# Minibinder variants against 2-iminobutanoate/2-iminopropanoate deaminase

A proline in a loop near the N-terminus of 2-iminobutanoate/2-iminopropanoate deaminase marked this site, where both helices of a 64-residue minibinder met the target. Nothing was measured at the bench: the structures were predicted, and each effect was judged from a computed interface score.

Target sequence: MSPKRIISTPLAPQPIGPYSQAVQVGNTVYLSGQIGMNVRTNEMVTGPIRDEAQQAFTNMKAVVEASGAKMSDVVKVNIFIRNFNDFPAINDVMKEFFQSPFPARSTVGVAELPKNARVEIESIVVIE

Starting binder: SIELSPDASRAEKIQAVQLQMRQVNRELRKAQEAAKTEGGVAEEDVAWYKKTMRDLKAQLRALQ

Modelled complex:
């Protein structure tokens, strides 16, 4: 088994529990889920869901880049949402961070997320 | 602070910090540009990125 490489960046919220921002094994990077927390203030972004989603994707992008990868290296995205009425807005935000060909994706409704988040996003990166 | 594998070599730790410095510098430049037209919040971002860069530079020196 290839050694684990722990990925971290000050540009994403620091872990508050027993997890890493991302872990790399071989060419594959496994990212922890990201919620819409402002990295400077450590507060959740409030207001329209698109602003919260933009922050969540921004935090994920910071971790992707800290691994040495680009957003085009993301192969899978899992999106967890509390209310499917938010899905169209989250879709629009995702288009701001990805270009065709898009990563594989699952979207799942959940009862609750940390910090009363409305959206959480996790991803898998493969670096060639 | 950097959370690297305990087994990471000194060279790997240096490379990780240098990559983080490039990330932070890019965001600092964006914040500085925004501060020319917006003030306030953008200036708080600039100050935060500058502090973050100083911390990364200190980490890099400790590894060298």

The binder's first helix lay against the target loop from Ser8 to Leu11 and the target helix bearing Glu65 and Ala66. Its second helix touched target Pro10 and Leu11 and reached another loop at Val39 and Arg40. All mutations were in the binder, each made on the working design, meaning the best variant so far.

## Round 1: p.Leu56Lys

The mutation p.Leu56Lys was predicted to be harmful. In helix 2, binder Leu56 had only grazed target Pro10, yet with lysine the binder could not be placed reliably. So small a contact did not readily explain the loss.

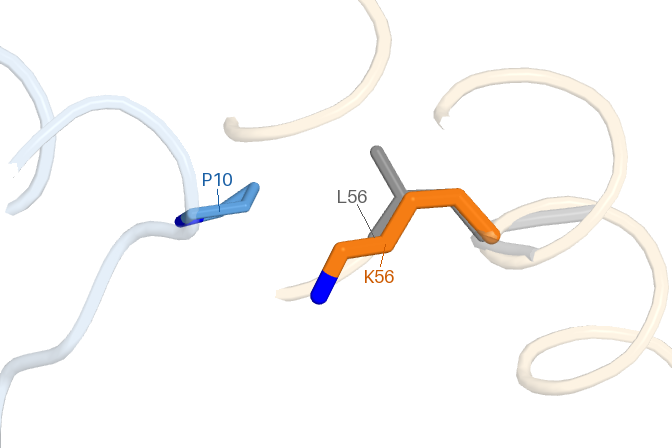
Binder p.Leu56Lys near target Pro10, overlaid on the earlier pose, with the old side chain gray, the new one orange and the target blue. Each close-up shows one of several predicted models, with close polar atoms joined by dashes; a bond that most other predictions lack is treated as absent in the text.

## Round 2: p.Leu19Arg + p.Trp48Thr

Together, p.Leu19Arg + p.Trp48Thr gave a predicted loss. Binder Leu19 in helix 1 had rested on target Ala66, and Trp48 in helix 2 on target Val39 and Arg40. The variant had no dependable pose, and losing either hydrophobic contact could have been responsible.

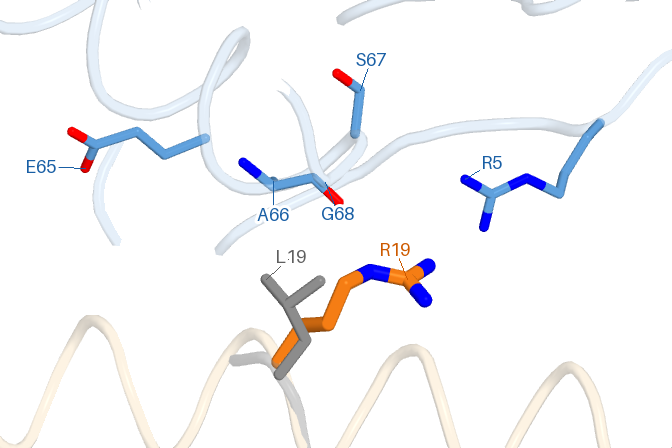
Binder p.Leu19Arg, overlaid on the earlier pose, with target Arg5 and Glu65 to Gly68.

## Round 3: p.Glu27Lys

The charge reversal p.Glu27Lys was inferior by the score. Binder Glu27 in helix 1 had leaned on target Leu11, and with lysine the docking became uncertain. No salt bridge to the target had been at stake, so the cause remained unclear.

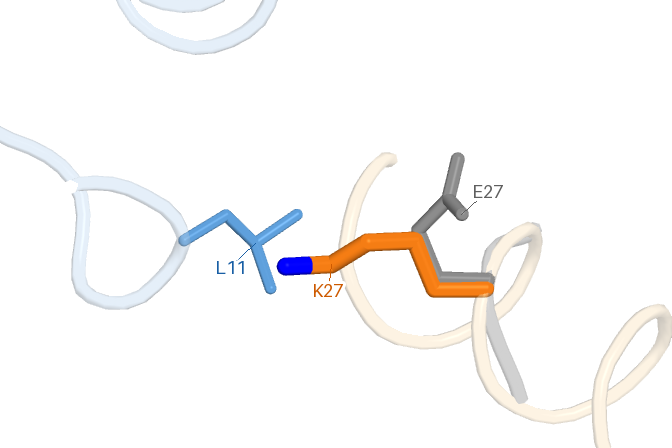
Binder p.Glu27Lys beside target Leu11, overlaid on the earlier pose.

## Round 4: p.Gln20Leu + p.Gln23Arg

A predicted loss followed p.Gln20Leu + p.Gln23Arg in helix 1. Binder Gln20 had hydrogen-bonded to the target's Ser8 backbone and touched Pro10. Binder Gln23 had hydrogen-bonded to target Thr9 and the Ala62 backbone while sitting among Leu11, Glu65 and Ala66. No convincing complex emerged, perhaps because leucine cannot make side-chain hydrogen bonds or because arginine fitted poorly. The starting binder remained the working design.

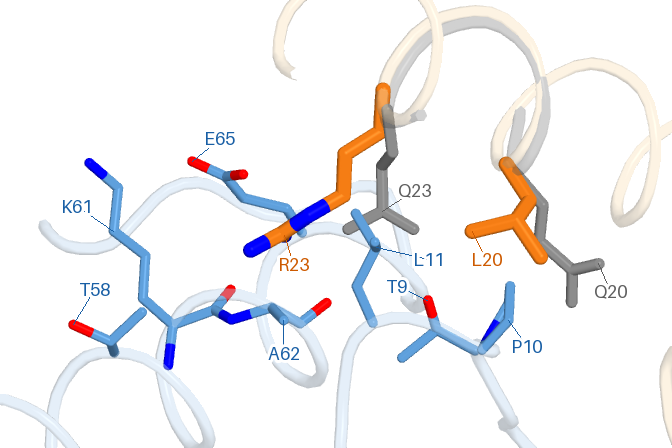
Binder p.Gln20Leu + p.Gln23Arg, overlaid on the earlier pose, with target residues including Thr9, Pro10, Leu11, Ala62 and Glu65.

## Round 5: p.Gln23Leu

The mutation p.Gln23Leu brought a large predicted gain and was carried forward. Binder Leu23 gave up the glutamine's hydrogen bonds and kept only its packing against target Glu65. Elsewhere, binder Gln20 lost its bond to the target's Ser8 backbone, while binder Ile2 settled onto target Ser8, Thr9 and Pro10. A nonpolar residue here may have let the binder sit differently, engaging its N-terminal loop.

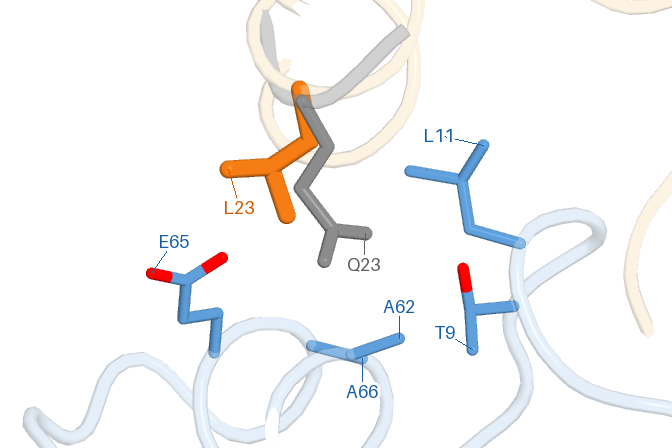
Binder p.Gln23Leu among target Thr9, Leu11, Ala62, Glu65 and Ala66.

## Round 6: p.Gln20Asn

Superior by the score, p.Gln20Asn joined the working design. Binder Gln20 had by then been hydrogen-bonding to target Thr9 and touching Thr9, Pro10 and Ala66. Asparagine kept all but the Ala66 contact and restored the bond to the target's Ser8 backbone, while binder Leu23 picked up Ala66. Shorter by one methylene, the side chain probably held its amide at a better distance from the loop.

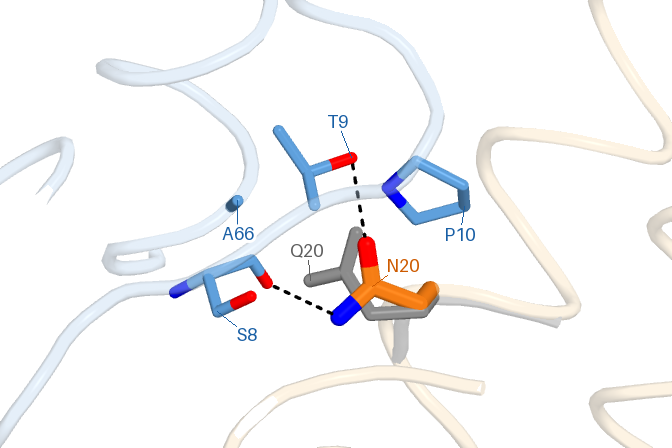
Binder p.Gln20Asn with target Ser8, Thr9, Pro10 and Ala66.

## Round 7: p.Leu19Phe + p.Trp48Phe

The pair p.Leu19Phe + p.Trp48Phe was predicted to be very harmful. Binder Phe19 still met target Ala66 and added Gly68, and binder Phe48 covered target Val39 and Arg40 as tryptophan had. The contacts left the loss unexplained, though a bulkier residue 19 or a smaller ring at 48 could have fitted less well.

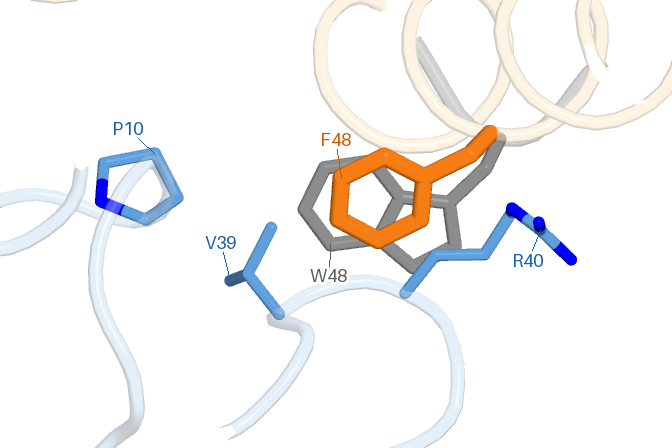
Binder p.Trp48Phe with target Pro10, Val39 and Arg40.

## Round 8: p.Glu3Ala + p.Asn20Thr

With p.Glu3Ala + p.Asn20Thr, the design was far inferior by the score. Glu3 in the binder's N-terminal loop had touched target Ile6 and bonded through its backbone to Ser8, whereas alanine merely brushed that stretch. Binder Thr20 still touched target Pro10 but made none of asparagine's hydrogen bonds. Binder Ile2 also left target Thr9, and binder Leu23 left target Ala66. Either mutation might have loosened the fit.

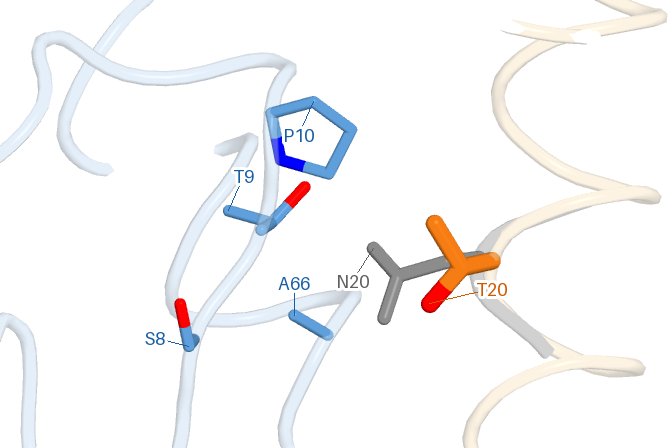
Binder p.Asn20Thr with target Ser8, Thr9, Pro10 and Ala66.

## Round 9: p.Val41Glu + p.Thr52Val

In helix 2, p.Val41Glu + p.Thr52Val was predicted to be helpful, and both mutations were kept. Binder Val41 had scarcely reached target Arg40, whereas Glu41 formed a salt bridge with it. Binder Val52 lay on target Pro10 as threonine had, with a methyl replacing the hydroxyl, which plausibly suited the nonpolar ring. This round could not separate their contributions.

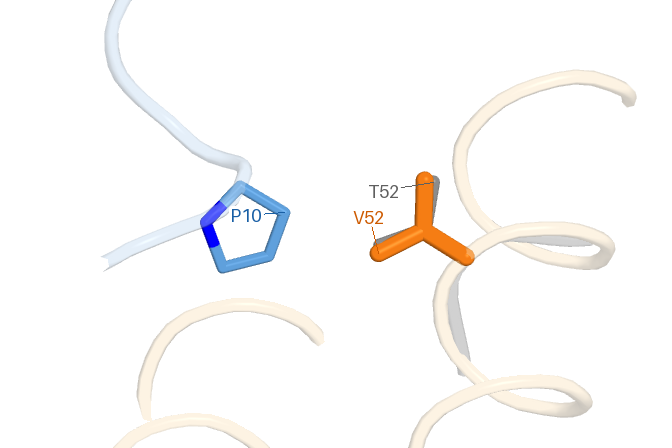
Binder p.Thr52Val beside target Pro10.

## Round 10: p.Asn20Lys + p.Glu44Ile

The combination p.Asn20Lys + p.Glu44Ile produced a large predicted loss. Binder Lys20 hydrogen-bonded to target Ser8 but lost Thr9 and Pro10, and binder Ile2 came off that loop. In helix 2, binder Ile44 still touched target Arg40, without glutamate's salt bridge. Lysine may have been too long for the space, although its effect was not isolated.

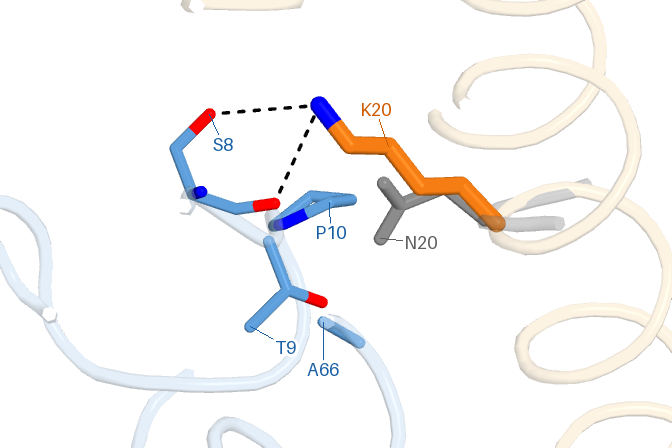
Binder p.Asn20Lys with target Ser8, Thr9, Pro10 and Ala66.

## Round 11: p.Glu41Arg

The reversal p.Glu41Arg was predicted to be harmless, and the working design kept Glu41. The salt bridge to target Arg40 gave way to neighbouring positive charges, and binder Glu44 lost its packing on that arginine. This tolerance suggested that the bridge from position 41 mattered little, and pointed indirectly to binder Val52 for the gain in round 9.

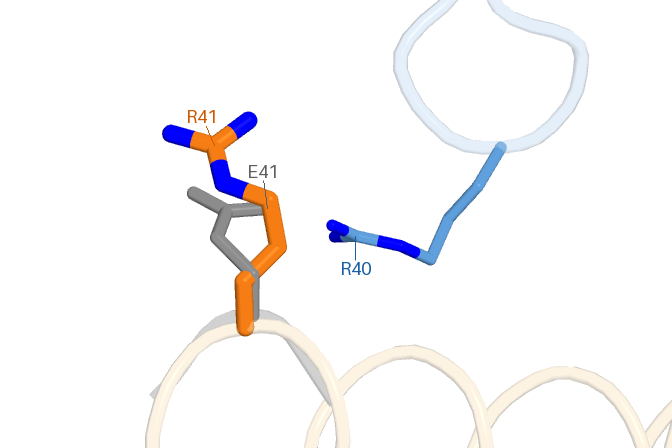
Binder p.Glu41Arg beside target Arg40.

## Round 12: p.Ile2Asn

On its own, p.Ile2Asn was inferior by the score. Binder Ile2 had spanned target Ser8, Thr9 and Pro10, but asparagine found no lasting contact. Binder Glu3 lost its hold on target Ile6 and Ser8, and binder Ser5 its hydrogen bond to the Ile6 backbone. The hydrophobic side chain apparently anchored the whole N-terminal loop.

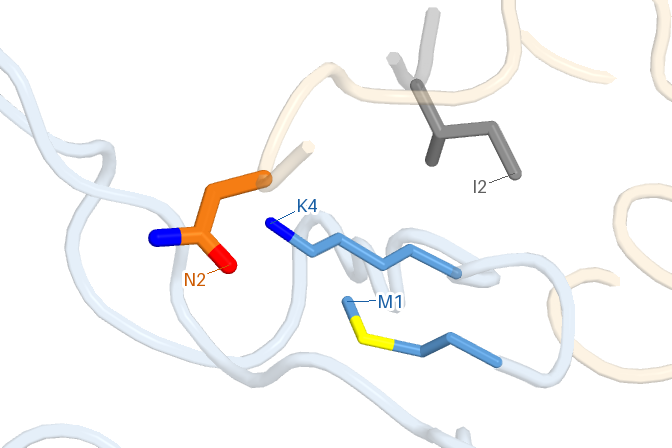
Binder p.Ile2Asn with target Met1 and Lys4, the old binder overlaid on the new pose.

## Round 13: p.Arg26Lys + p.Asp45Pro

The pairing p.Arg26Lys + p.Asp45Pro was predicted to be harmful. Binder Arg26 in helix 1 had formed a salt bridge with target Glu65, which the shorter lysine did not sustain. Binder Pro45 touched target Arg40 without aspartate's salt bridge, and binder Glu44 lost its packing there. Either missing bridge could have mattered, as could proline's tendency to disturb a helix.

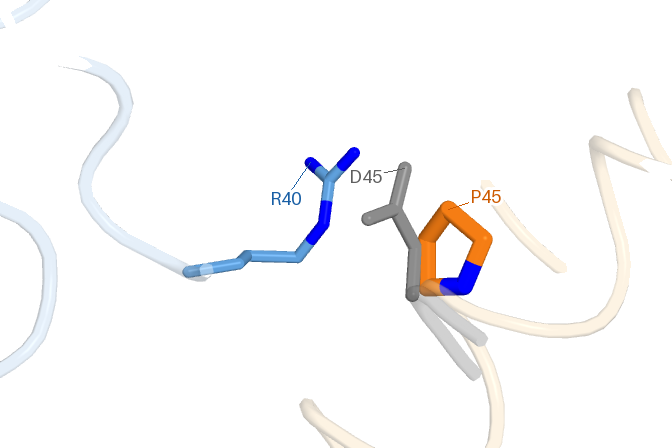
Binder p.Asp45Pro beside target Arg40.

## Round 14: p.Leu23Lys

A large predicted loss came with p.Leu23Lys. Binder Lys23 stayed against target Glu65 and even added a salt bridge to it, but lost Ala66, and binder Ile2 lifted off target Ser8 to Pro10. As with glutamine, a polar residue 23 seemed to disfavor the seating that brought Ile2 in, and the ion pair did not compensate.

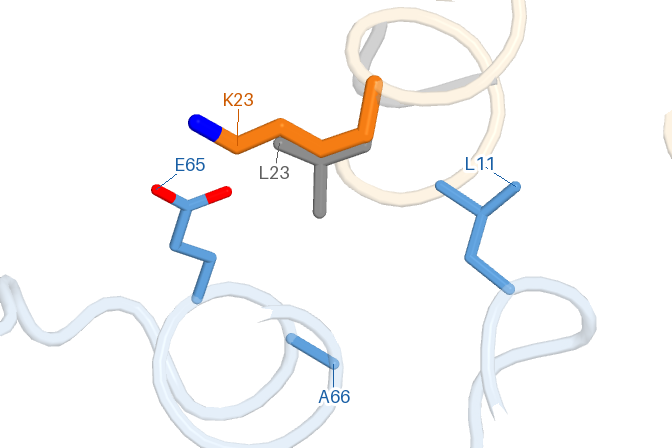
Binder p.Leu23Lys with target Leu11, Glu65 and Ala66.

## Round 15: p.Leu19Lys + p.Glu44Leu

By the score, p.Leu19Lys + p.Glu44Leu was about level with the working design, and it was not adopted. Binder Lys19 retained target Ala66 and added Gly68, while binder Leu44 touched target Arg40 without the former salt bridge. Binder Ser5 and Ala8 gained contact with target Arg5. Both mutated positions looked tolerant, unless opposing effects cancelled.

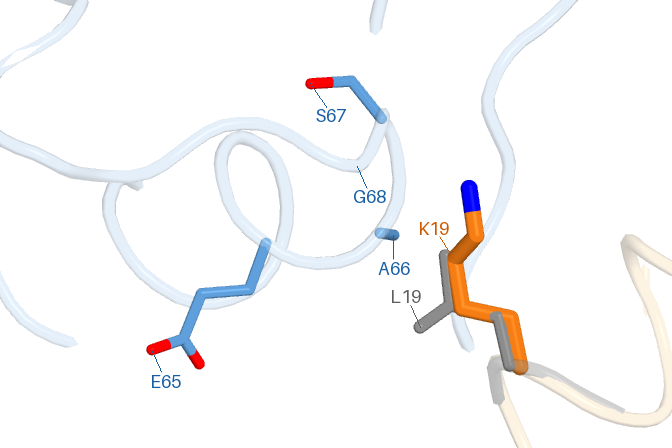
Binder p.Leu19Lys with target Glu65, Ala66, Ser67 and Gly68.

## Round 16: p.Glu3Lys + p.Arg26Met

Introducing p.Glu3Lys + p.Arg26Met led to a predicted loss. Binder Lys3 preserved the backbone bond to target Ser8 but no longer touched Ile6. Uncharged Met26 lost the binder's salt bridge to target Glu65 and found no stable partner. That bridge again went missing in an inferior variant, though again alongside another mutation.

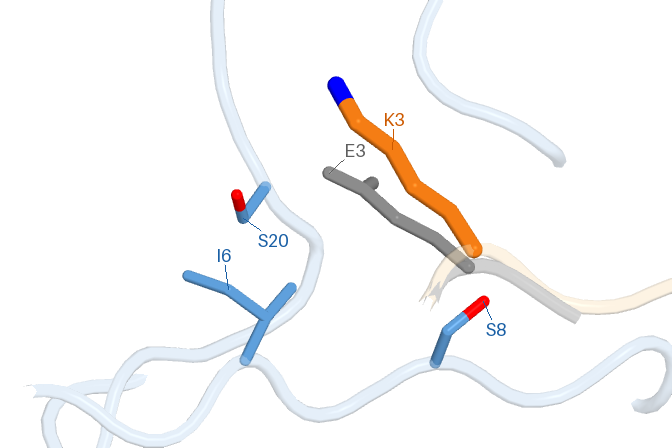
Binder p.Glu3Lys with target Ile6, Ser8 and Ser20.

## Round 17: p.Glu41Asp

The conservative p.Glu41Asp was predicted to be harmless, and Glu41 stayed. The shorter acid still formed the salt bridge with target Arg40, at a binder position that had already tolerated the opposite charge.

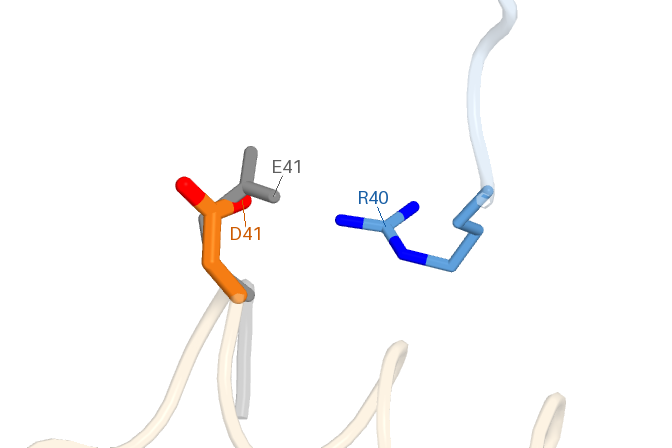
Binder p.Glu41Asp beside target Arg40.

## Round 18: p.Asn20Leu + p.Leu23Lys

The variant p.Asn20Leu + p.Leu23Lys was far inferior by the score. It removed the binder amide that bonded to target Ser8 and Thr9, along with the leucine on target Glu65 and Ala66, and no trustworthy pose remained. Lys23 alone had caused a large predicted loss, so Leu20's share was uncertain.

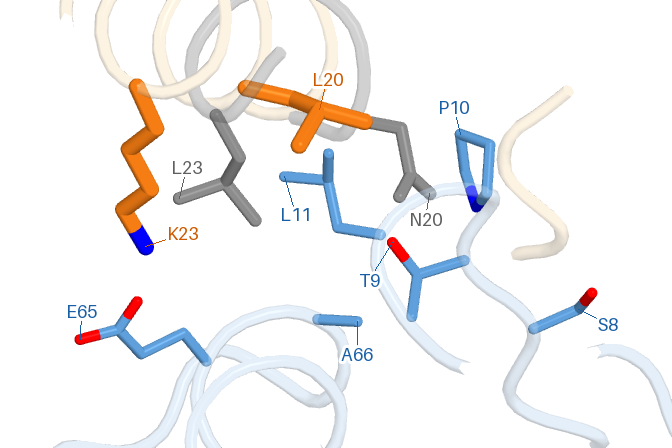
Binder p.Asn20Leu + p.Leu23Lys with target Ser8 to Leu11, Glu65 and Ala66.

## The final design: p.Gln20Asn + p.Gln23Leu + p.Val41Glu + p.Thr52Val

The working design from round 9 was the best overall. It was far superior to the start by the score, and its interface was modelled with confidence.

Final binder: SIELSPDASRAEKIQAVQLNMRLVNRELRKAQEAAKTEGGEAEEDVAWYKKVMRDLKAQLRALQ

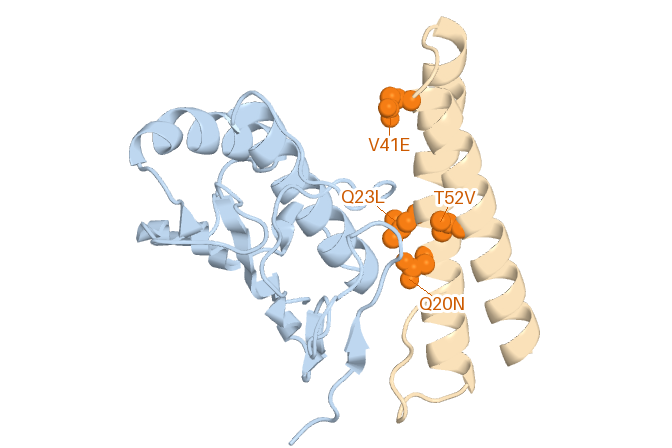
The final complex, with the target pale blue, the binder pale orange and side chains that differ from the start as orange spheres.

## What this target wants from a binder

The predictions favored close coverage of the target loop around Pro10. On the binder, that meant hydrophobic Ile2 lying across the loop, the short amide of Asn20 bonding to target Ser8 and Thr9, and nonpolar Leu23 against nearby target Glu65 and Ala66. Single mutations supported each of these choices. Binder Val52 on target Pro10 was favored as part of a pair, while binder Val24, Glu27 and Tyr49 surrounded target Leu11.

On the weaker evidence of paired mutations, the predictions also favored keeping the large ring of binder Trp48 over target Val39 and Arg40, and binder Arg26 within reach of target Glu65. Binder acids clustered around target Arg40, but the salt bridges from positions 41 and 44 each appeared dispensable.

The binder changes to avoid were polar replacements for Ile2 or Leu23 and lysine at 27 or 56. Leucine, threonine or lysine at 20 and proline at 45 appeared only in inferior pairs. Overall, the predictions favored snug packing and a well-placed amide over additional salt bridges.